The target was a bacterial ParB-like nuclease domain-containing protein, and the sequence used may represent a single domain of it.

Target sequence: MLSEFQAKDIFRASTLPLLGISNIHVKRDIQKIQLGEKLSPLLLVRDSNNGKVIIADGYHRLCAITTVRLTLNS

Starting antibody Fv, heavy and light variable domains: VH: QVQLVQSGAEVKKPGASVKVSCKASGYTFTNYLIHWVRQAPGQGLEWMGWINPGNGKTNFAQIFQGRVTLTRDTSISTAYMDLNRLKSDDTAVYYCARGNLDEDNFRPFVMDVWGAGTTVTVSS VL: DIQMTQSPSSLSASVGDRVTITCQASQDILDLLNWYQQQPGKAPKLLIYDASNLETGVPSRFSGSGSGTDFTFTISSLQPEDIGTYYCQQYFSLTTFGGGTKLEIK

In silico complex, binder last:
Amino acid sequence: MLSEFQAKDIFRASTLPLLGISNIHVKRDIQKIQLGEKLSPLLLVRDSNNGKVIIADGYHRLCAITTVRLTLNS
Amino acid sequence: QVQLVQSGAEVKKPGASVKVSCKASGYTFTNYLIHWVRQAPGQGLEWMGWINPGNGKTNFAQIFQGRVTLTRDTSISTAYMDLNRLKSDDTAVYYCARGNLDEDNFRPFVMDVWGAGTTVTVSS
Amino acid sequence: DIQMTQSPSSLSASVGDRVTITCQASQDILDLLNWYQQQPGKAPKLLIYDASNLETGVPSRFSGSGSGTDFTFTISSLQPEDIGTYYCQQYFSLTTFGGGTKLEIK
């Protein structure tokens, strides 16, 4: 369950940008949400030596979920 | 060669049900989402819902929840739309249309091929 | 539910005219909008997907632009065969068609 994370904090900790709908994987994942597909959970790995988090799996899915949430709240 | 062939016109009385078929040919049926869209005389297009033929999942516009059932028979590449408790304002042309589910051209909500439509008339 | 408002509801133009039709969404729908043409007595036909992408086999006089809430469909030089009704379709949440724009030739 991902209910306890905030996307802002994950992007900040990983130093990765929020990719938009021009990214083909992000647009595809947005449509999969509409089809009712369960998206795989994020896989995060702590890089304690460098004080950051690595998104080992799910970066485009995180971008898709975040884009939909931001668009709904606008 | 790719086509969606729909069943013939129907005349129904209020309170009855109708089942419209949509037979796919020239492509792999389970690789495409099937949408149902209707058009009342002189009116615009109204989306009703979709079915994924591969897994049978469906989704509907809110106004059709509880009245519409979408099914398919993959052995004959055919999708079905059942509308019950018909009213006179259900008089319309009913279309099926497909959207690509293939990973290499994933556009499930872009309706690239349409059936010719099935006229359903609901009158006393 | 997302409402799509098309403008104008109808128009009449001459062969060779530039024609512009608009759709406005009740909320941001990104670029998740398609355009269809329906000629009299026929099923709808896809022209443009995802706001600006021309479907294969569609003449280059058709184009689309926009994102967010405001979208524009343009015919650069109207031809006699372009008569019909044009619909936008959003697919950000479920899917909804605009009310249509009936195009007549003078």

The site was mostly helical. It included target K27, R28, Q31, K32, Q34 and L35, a second helical stretch bearing target T67, T71 and L72, and loop residues such as target I21 and G36. Numbering is sequential along each chain rather than by an antibody scheme, and binder residues are marked heavy or light. All structures and binding outcomes here were predicted by a model, and none was measured experimentally. Each variant was built on the working design, meaning the best one up to that point, and compared with it.

## Variant 1: heavy L33→M

Heavy L33, in CDR-H1, rested against target L35. Its replacement with methionine gave a poorer predicted binder and was not kept. The variant could not be placed reliably on the target, so its contacts were unknown. Branched leucine may have fitted this hydrophobic spot better than a longer, more flexible chain.

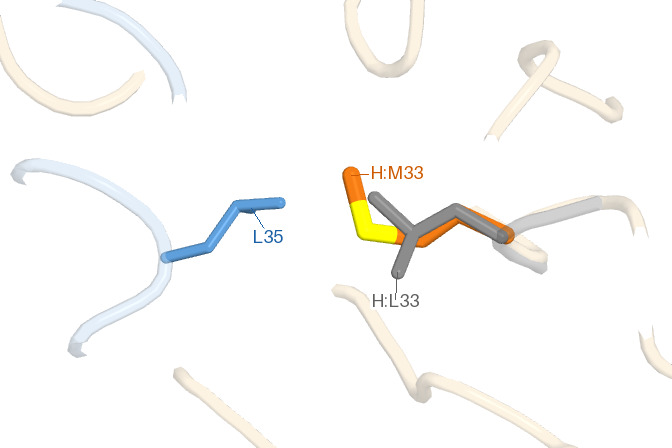
Heavy L33→M beside target L35, with the old side chain in gray, the new one in orange and the target in blue. These views use one predicted model apiece and draw its polar contacts as dashes; the text goes by what most predictions agree on, which may be fewer bonds.

## Variant 2: light L30→M

Light L30, in CDR-L1, touched target I21, T67 and T71. Methionine left predicted binding about the same, and leucine stayed. The new side chain lay against target I21, K27 and I30, and nearby contacts shifted, with light Q27 taking over from light D28 at target T71. A similarly sized hydrophobic residue apparently traded one set of contacts for a comparable one.

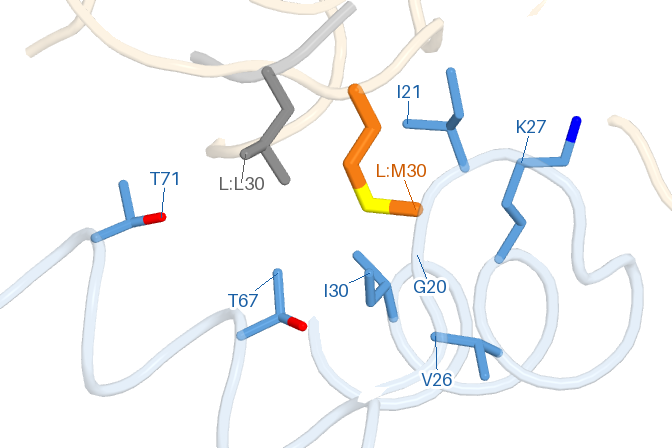
Light L30→M among target residues including I21, K27, I30, T67 and T71.

## Variant 3: light S93→P

Light S93, in CDR-L3, only grazed target Q34. Proline made no appreciable difference to predicted binding and was not adopted. Light P93 touched target L72 and formed a backbone hydrogen bond to target Q34, while light F92 lost its own bond to that glutamine. The gains and losses may have cancelled.

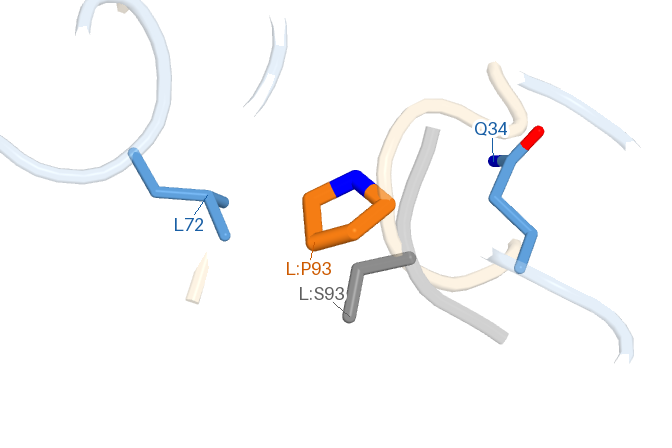
Light S93→P with target Q34 and L72.

## Variant 4: heavy W50→M

Heavy W50, in CDR-H2, also lay against target L35. Replacing it with methionine was predicted to weaken binding, so tryptophan remained. No dependable bound arrangement emerged. The broad, rigid indole probably offered the target leucine a surface that a slender methionine could not reproduce.

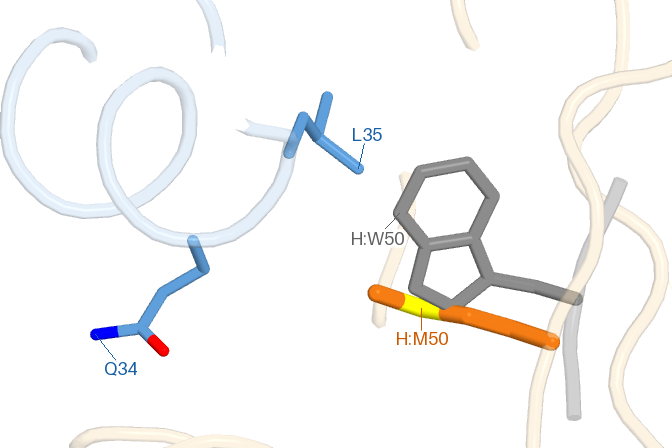
Heavy W50→M with target Q34 and L35.

## Variant 5: heavy F109→Q

Heavy F109, in CDR-H3, contacted target Q31, Q34 and L35. The glutamine variant was a much poorer predicted binder and was discarded. Its position on the target was uncertain. A likely explanation was that a flexible, polar amide could not substitute for an aromatic ring covering adjacent turns of the helix.

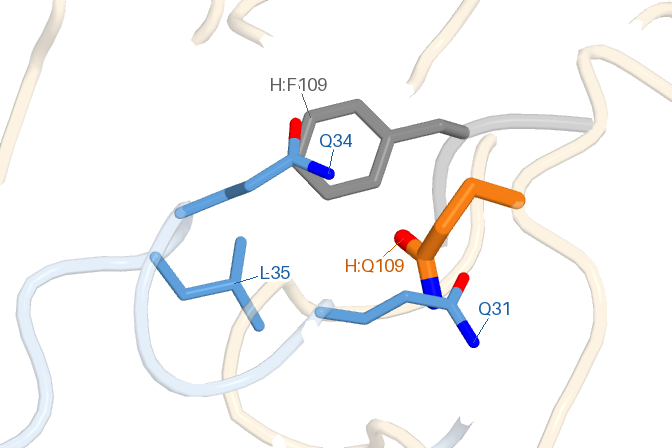
Heavy F109→Q, with the variant laid onto the earlier design's pose, beside target Q31, Q34 and L35.

## Variant 6: light D50→G

Light D50, in CDR-L2, formed a salt bridge with target K27. Glycine was predicted to weaken binding greatly, and the starting sequence remained the working design. The model settled on no trustworthy complex. Glycine has no side chain to offer the lysine, so loss of the charge pair was a plausible cause.

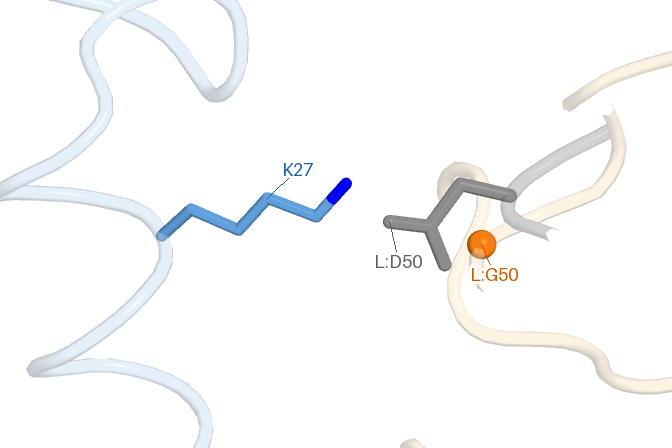
Light D50→G with target K27.

## Variant 7: heavy D104→E

Heavy D104, in CDR-H3, had no consistent contact with the target. Glutamate produced a better predicted binder, which became the working design. The replacement kept the negative charge and added a methylene group, but heavy E104 made no lasting contact either. The contacts did not explain the gain.

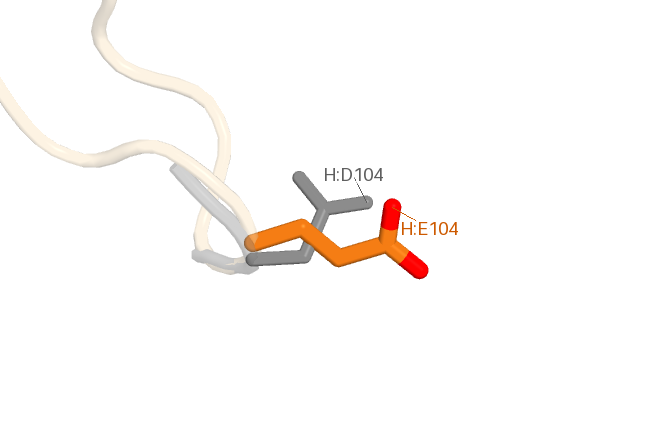
Heavy D104→E, with no target residue near enough to draw.

## Variant 8: light D50→L

Light D50, still paired with target K27, was replaced with leucine. The result was a far poorer predicted binder, and aspartate was retained. No reliable placement was obtained. Leucine roughly resembles aspartate in shape but is nonpolar, which suggested that filling the space was not enough beside this lysine.

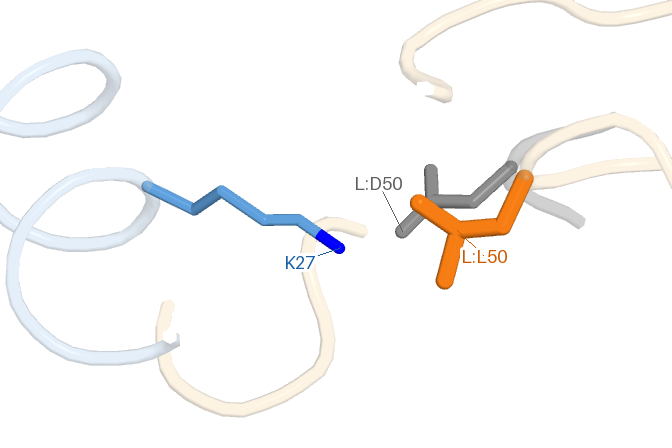
Light D50→L with target K27.

## Variant 9: light S93→R

In the working design, light S93 made no persistent target contact. Arginine was predicted to strengthen binding and was carried forward alongside heavy E104. Light R93 had no steady partner on the target at this stage, although light L32 gained contact with target I21. The benefit may have been indirect, but its source was unclear.

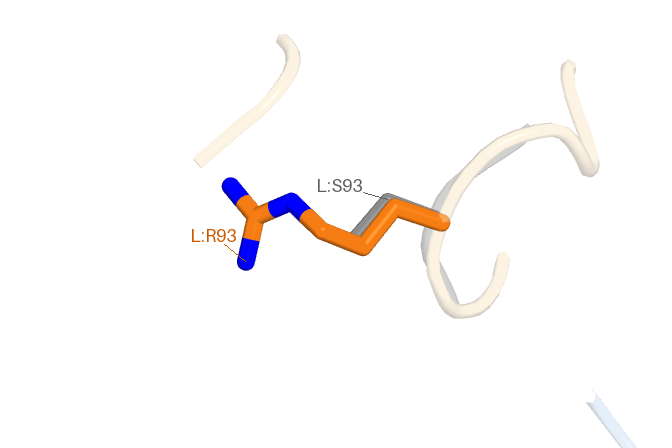
Light S93→R, with no target residue close enough to be shown.

## Variant 10: light F92→G

Light F92, in CDR-L3, leaned on target V68, T71 and L72, while its backbone hydrogen-bonded to target Q34. The glycine variant was a better predicted binder and became the working design.

The backbone bond survived the loss of the ring. Light Q27 gained hydrogen bonds to the backbone of target T71 and L72, and light L30 reached target L72. Removing the bulky side chain may have let CDR-L1 settle against this end of the target.

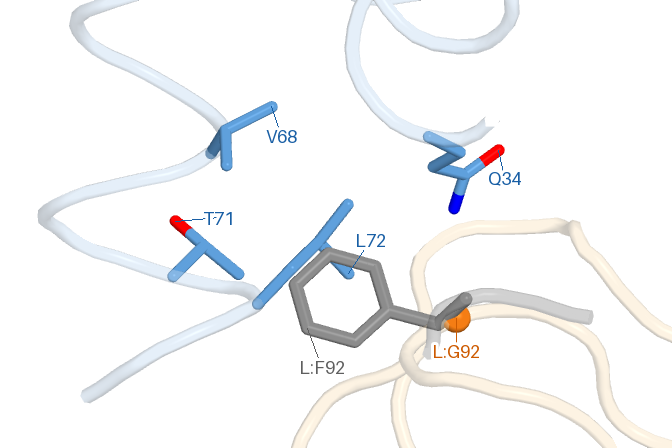
Light F92→G with target Q34, V68, T71 and L72.

## Variant 11: light Y91→K

Light Y91, in CDR-L3, lay against target Q31 and made a backbone hydrogen bond to target Q34. Lysine was predicted to weaken binding and was dropped. Light K91 held no stable contact, and heavy F109 also lost touch with target Q31. The tyrosine ring may have supported the packing where the heavy and light loops met the helix.

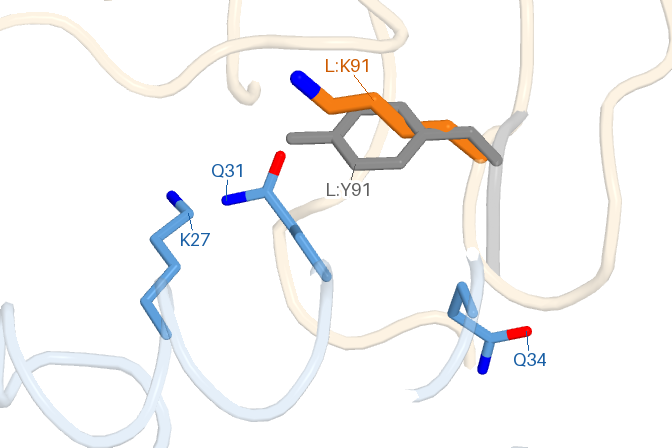
Light Y91→K with target K27, Q31 and Q34.

## Variant 12: light L30→N

Light L30 now touched target I21, T71 and L72. Asparagine made the design a much poorer predicted binder and was not kept. Light N30 reached only target I21. Light Q27 lost its hydrogen bonds to target T71 and L72, and light D28 parted from target T71. A polar side chain probably could not hold CDR-L1 on this largely nonpolar patch.

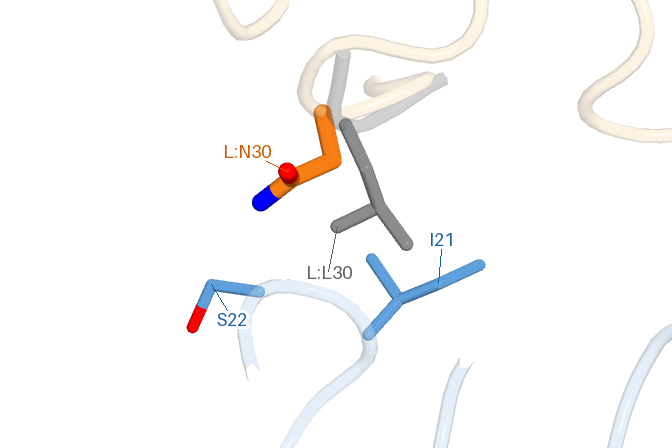
Light L30→N, with the old binder laid onto the new pose, near target I21 and S22.

## Variant 13: light G92→E

Light G92 met the target only through its backbone hydrogen bond to target Q34. Glutamate was predicted to weaken binding sharply, so glycine stayed. The bound arrangement was too uncertain to interpret. The replacement may have restored unwelcome bulk while also putting a charge near hydrophobic target L72.

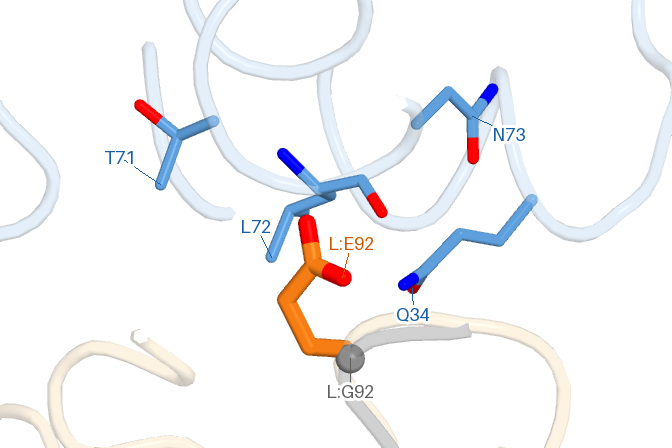
Light G92→E, with the variant laid onto the earlier design's pose, near target Q34, T71, L72 and N73.

## Variant 14: light L30→Y

Light L30, seated against target I21, T71 and L72, was replaced with tyrosine. This variant was a far poorer predicted binder and was set aside. Light Y30 kept those partners, added target T67 and hydrogen-bonded to target T71, while light L32 lost target L72. The contacts did not account for so large a decline, though the ring may have been too bulky for the loop to sit well.

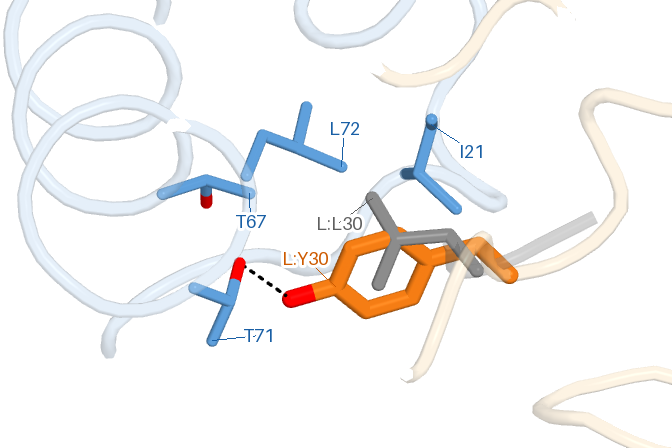
Light L30→Y with target I21, T67, T71 and L72.

## Variant 15: light D50→Y

Light D50, the salt-bridge partner of target K27, was changed to tyrosine. The replacement was predicted to weaken binding, and the working design stood. Light Y50 lay along target K27 and Q31 and hydrogen-bonded to the latter. Meanwhile, heavy F109 and light Y91 lost target Q31, and light L32 lost target L72. As with glycine and leucine, the missing negative charge was the likely problem, and the new contacts apparently did not make up for it.

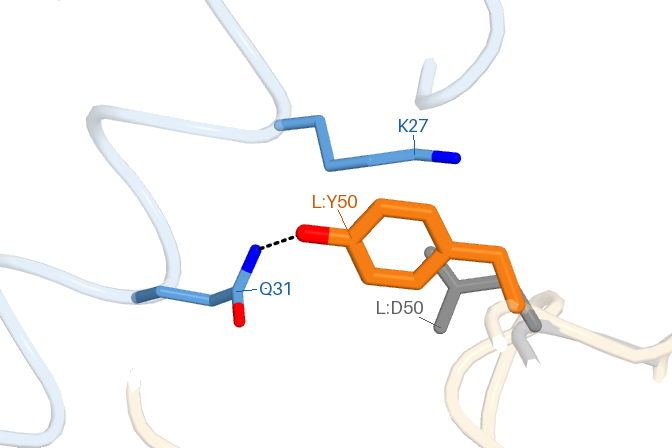
Light D50→Y with target K27 and Q31.

## Variant 16: heavy F106→M

Heavy F106, in CDR-H3, spanned target R28, Q31, K32 and L35. With methionine, predicted binding was essentially unchanged, and phenylalanine was retained. Heavy M106 kept all those partners except target L35, and heavy E103 gained packing against target R28. Heavy K57 lost its hydrogen bond to the backbone of target G36, and heavy F109 and light Y91 lost target Q31. Methionine seemed able to cover the nonpolar stems of the long target side chains adequately.

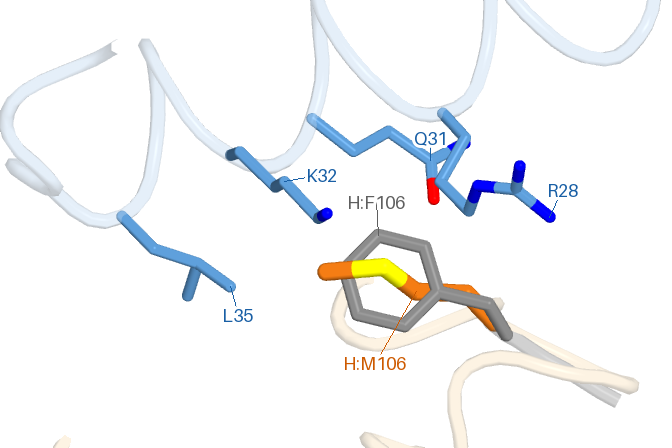
Heavy F106→M with target R28, Q31, K32 and L35.

## Variant 17: heavy E103→K

Heavy E103, in CDR-H3, formed salt bridges with target R28 and K32. Reversing its charge with lysine left predicted binding about level, and the replacement was not carried forward. The bridges gave way to a hydrogen bond from the backbone of heavy K103 to target R28. They may have contributed little overall, as can happen when water competes for surface charges.

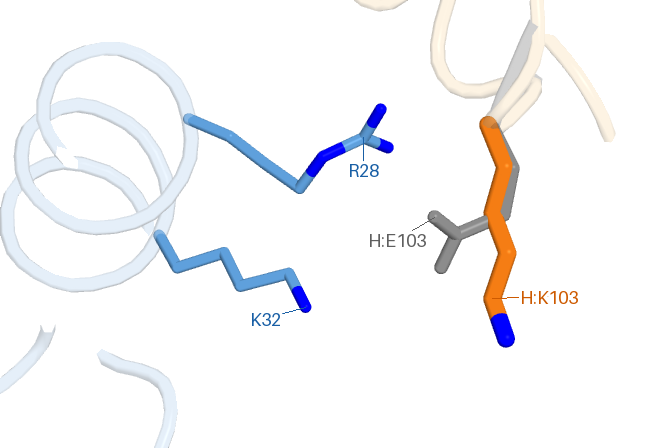
Heavy E103→K with target R28 and K32.

## The resulting design

The best design was variant 10, which combined heavy D104→E, light S93→R and light F92→G.

Final sequence: VH: QVQLVQSGAEVKKPGASVKVSCKASGYTFTNYLIHWVRQAPGQGLEWMGWINPGNGKTNFAQIFQGRVTLTRDTSISTAYMDLNRLKSDDTAVYYCARGNLDEENFRPFVMDVWGAGTTVTVSS VL: DIQMTQSPSSLSASVGDRVTITCQASQDILDLLNWYQQQPGKAPKLLIYDASNLETGVPSRFSGSGSGTDFTFTISSLQPEDIGTYYCQQYGRLTTFGGGTKLEIK

It was a much better predicted binder than the starting antibody, and its interface was modelled with moderate confidence. In this complex, light R93 hydrogen-bonded to the backbone of target L72, a contact not seen when the arginine was introduced.

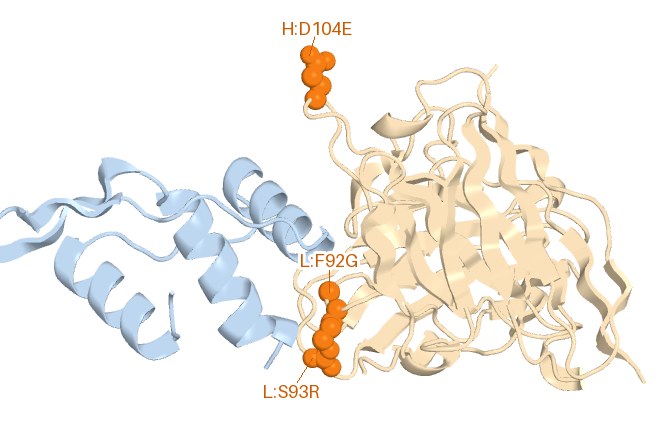
The whole final complex, with the target in pale blue, the binder in pale orange and the side chains that differ from the start as orange spheres.

## What the predictions favored

The predictions favored hydrophobic and aromatic cover over target Q31, Q34 and L35, supplied by heavy L33, heavy W50, heavy F109 and light Y91. Methionine at the first two, glutamine at the third and lysine at the fourth were all disfavored, whereas heavy F106 tolerated methionine.

They also favored an acidic side chain at light 50, facing target K27, since every uncharged replacement tried there lowered predicted binding. The charge at heavy 103 mattered much less, so a salt bridge alone did not mark a position as essential.

Around target I21, T71 and L72, the preference was for a medium-sized hydrophobic residue at light 30 and glycine at light 92, with the CDR-L3 backbone bonded to target Q34. Asparagine or tyrosine at light 30 and glutamate at light 92 were the choices to avoid. Glutamate at heavy 104 and arginine at light 93 each improved predicted binding and were worth keeping, although the reasons remained uncertain.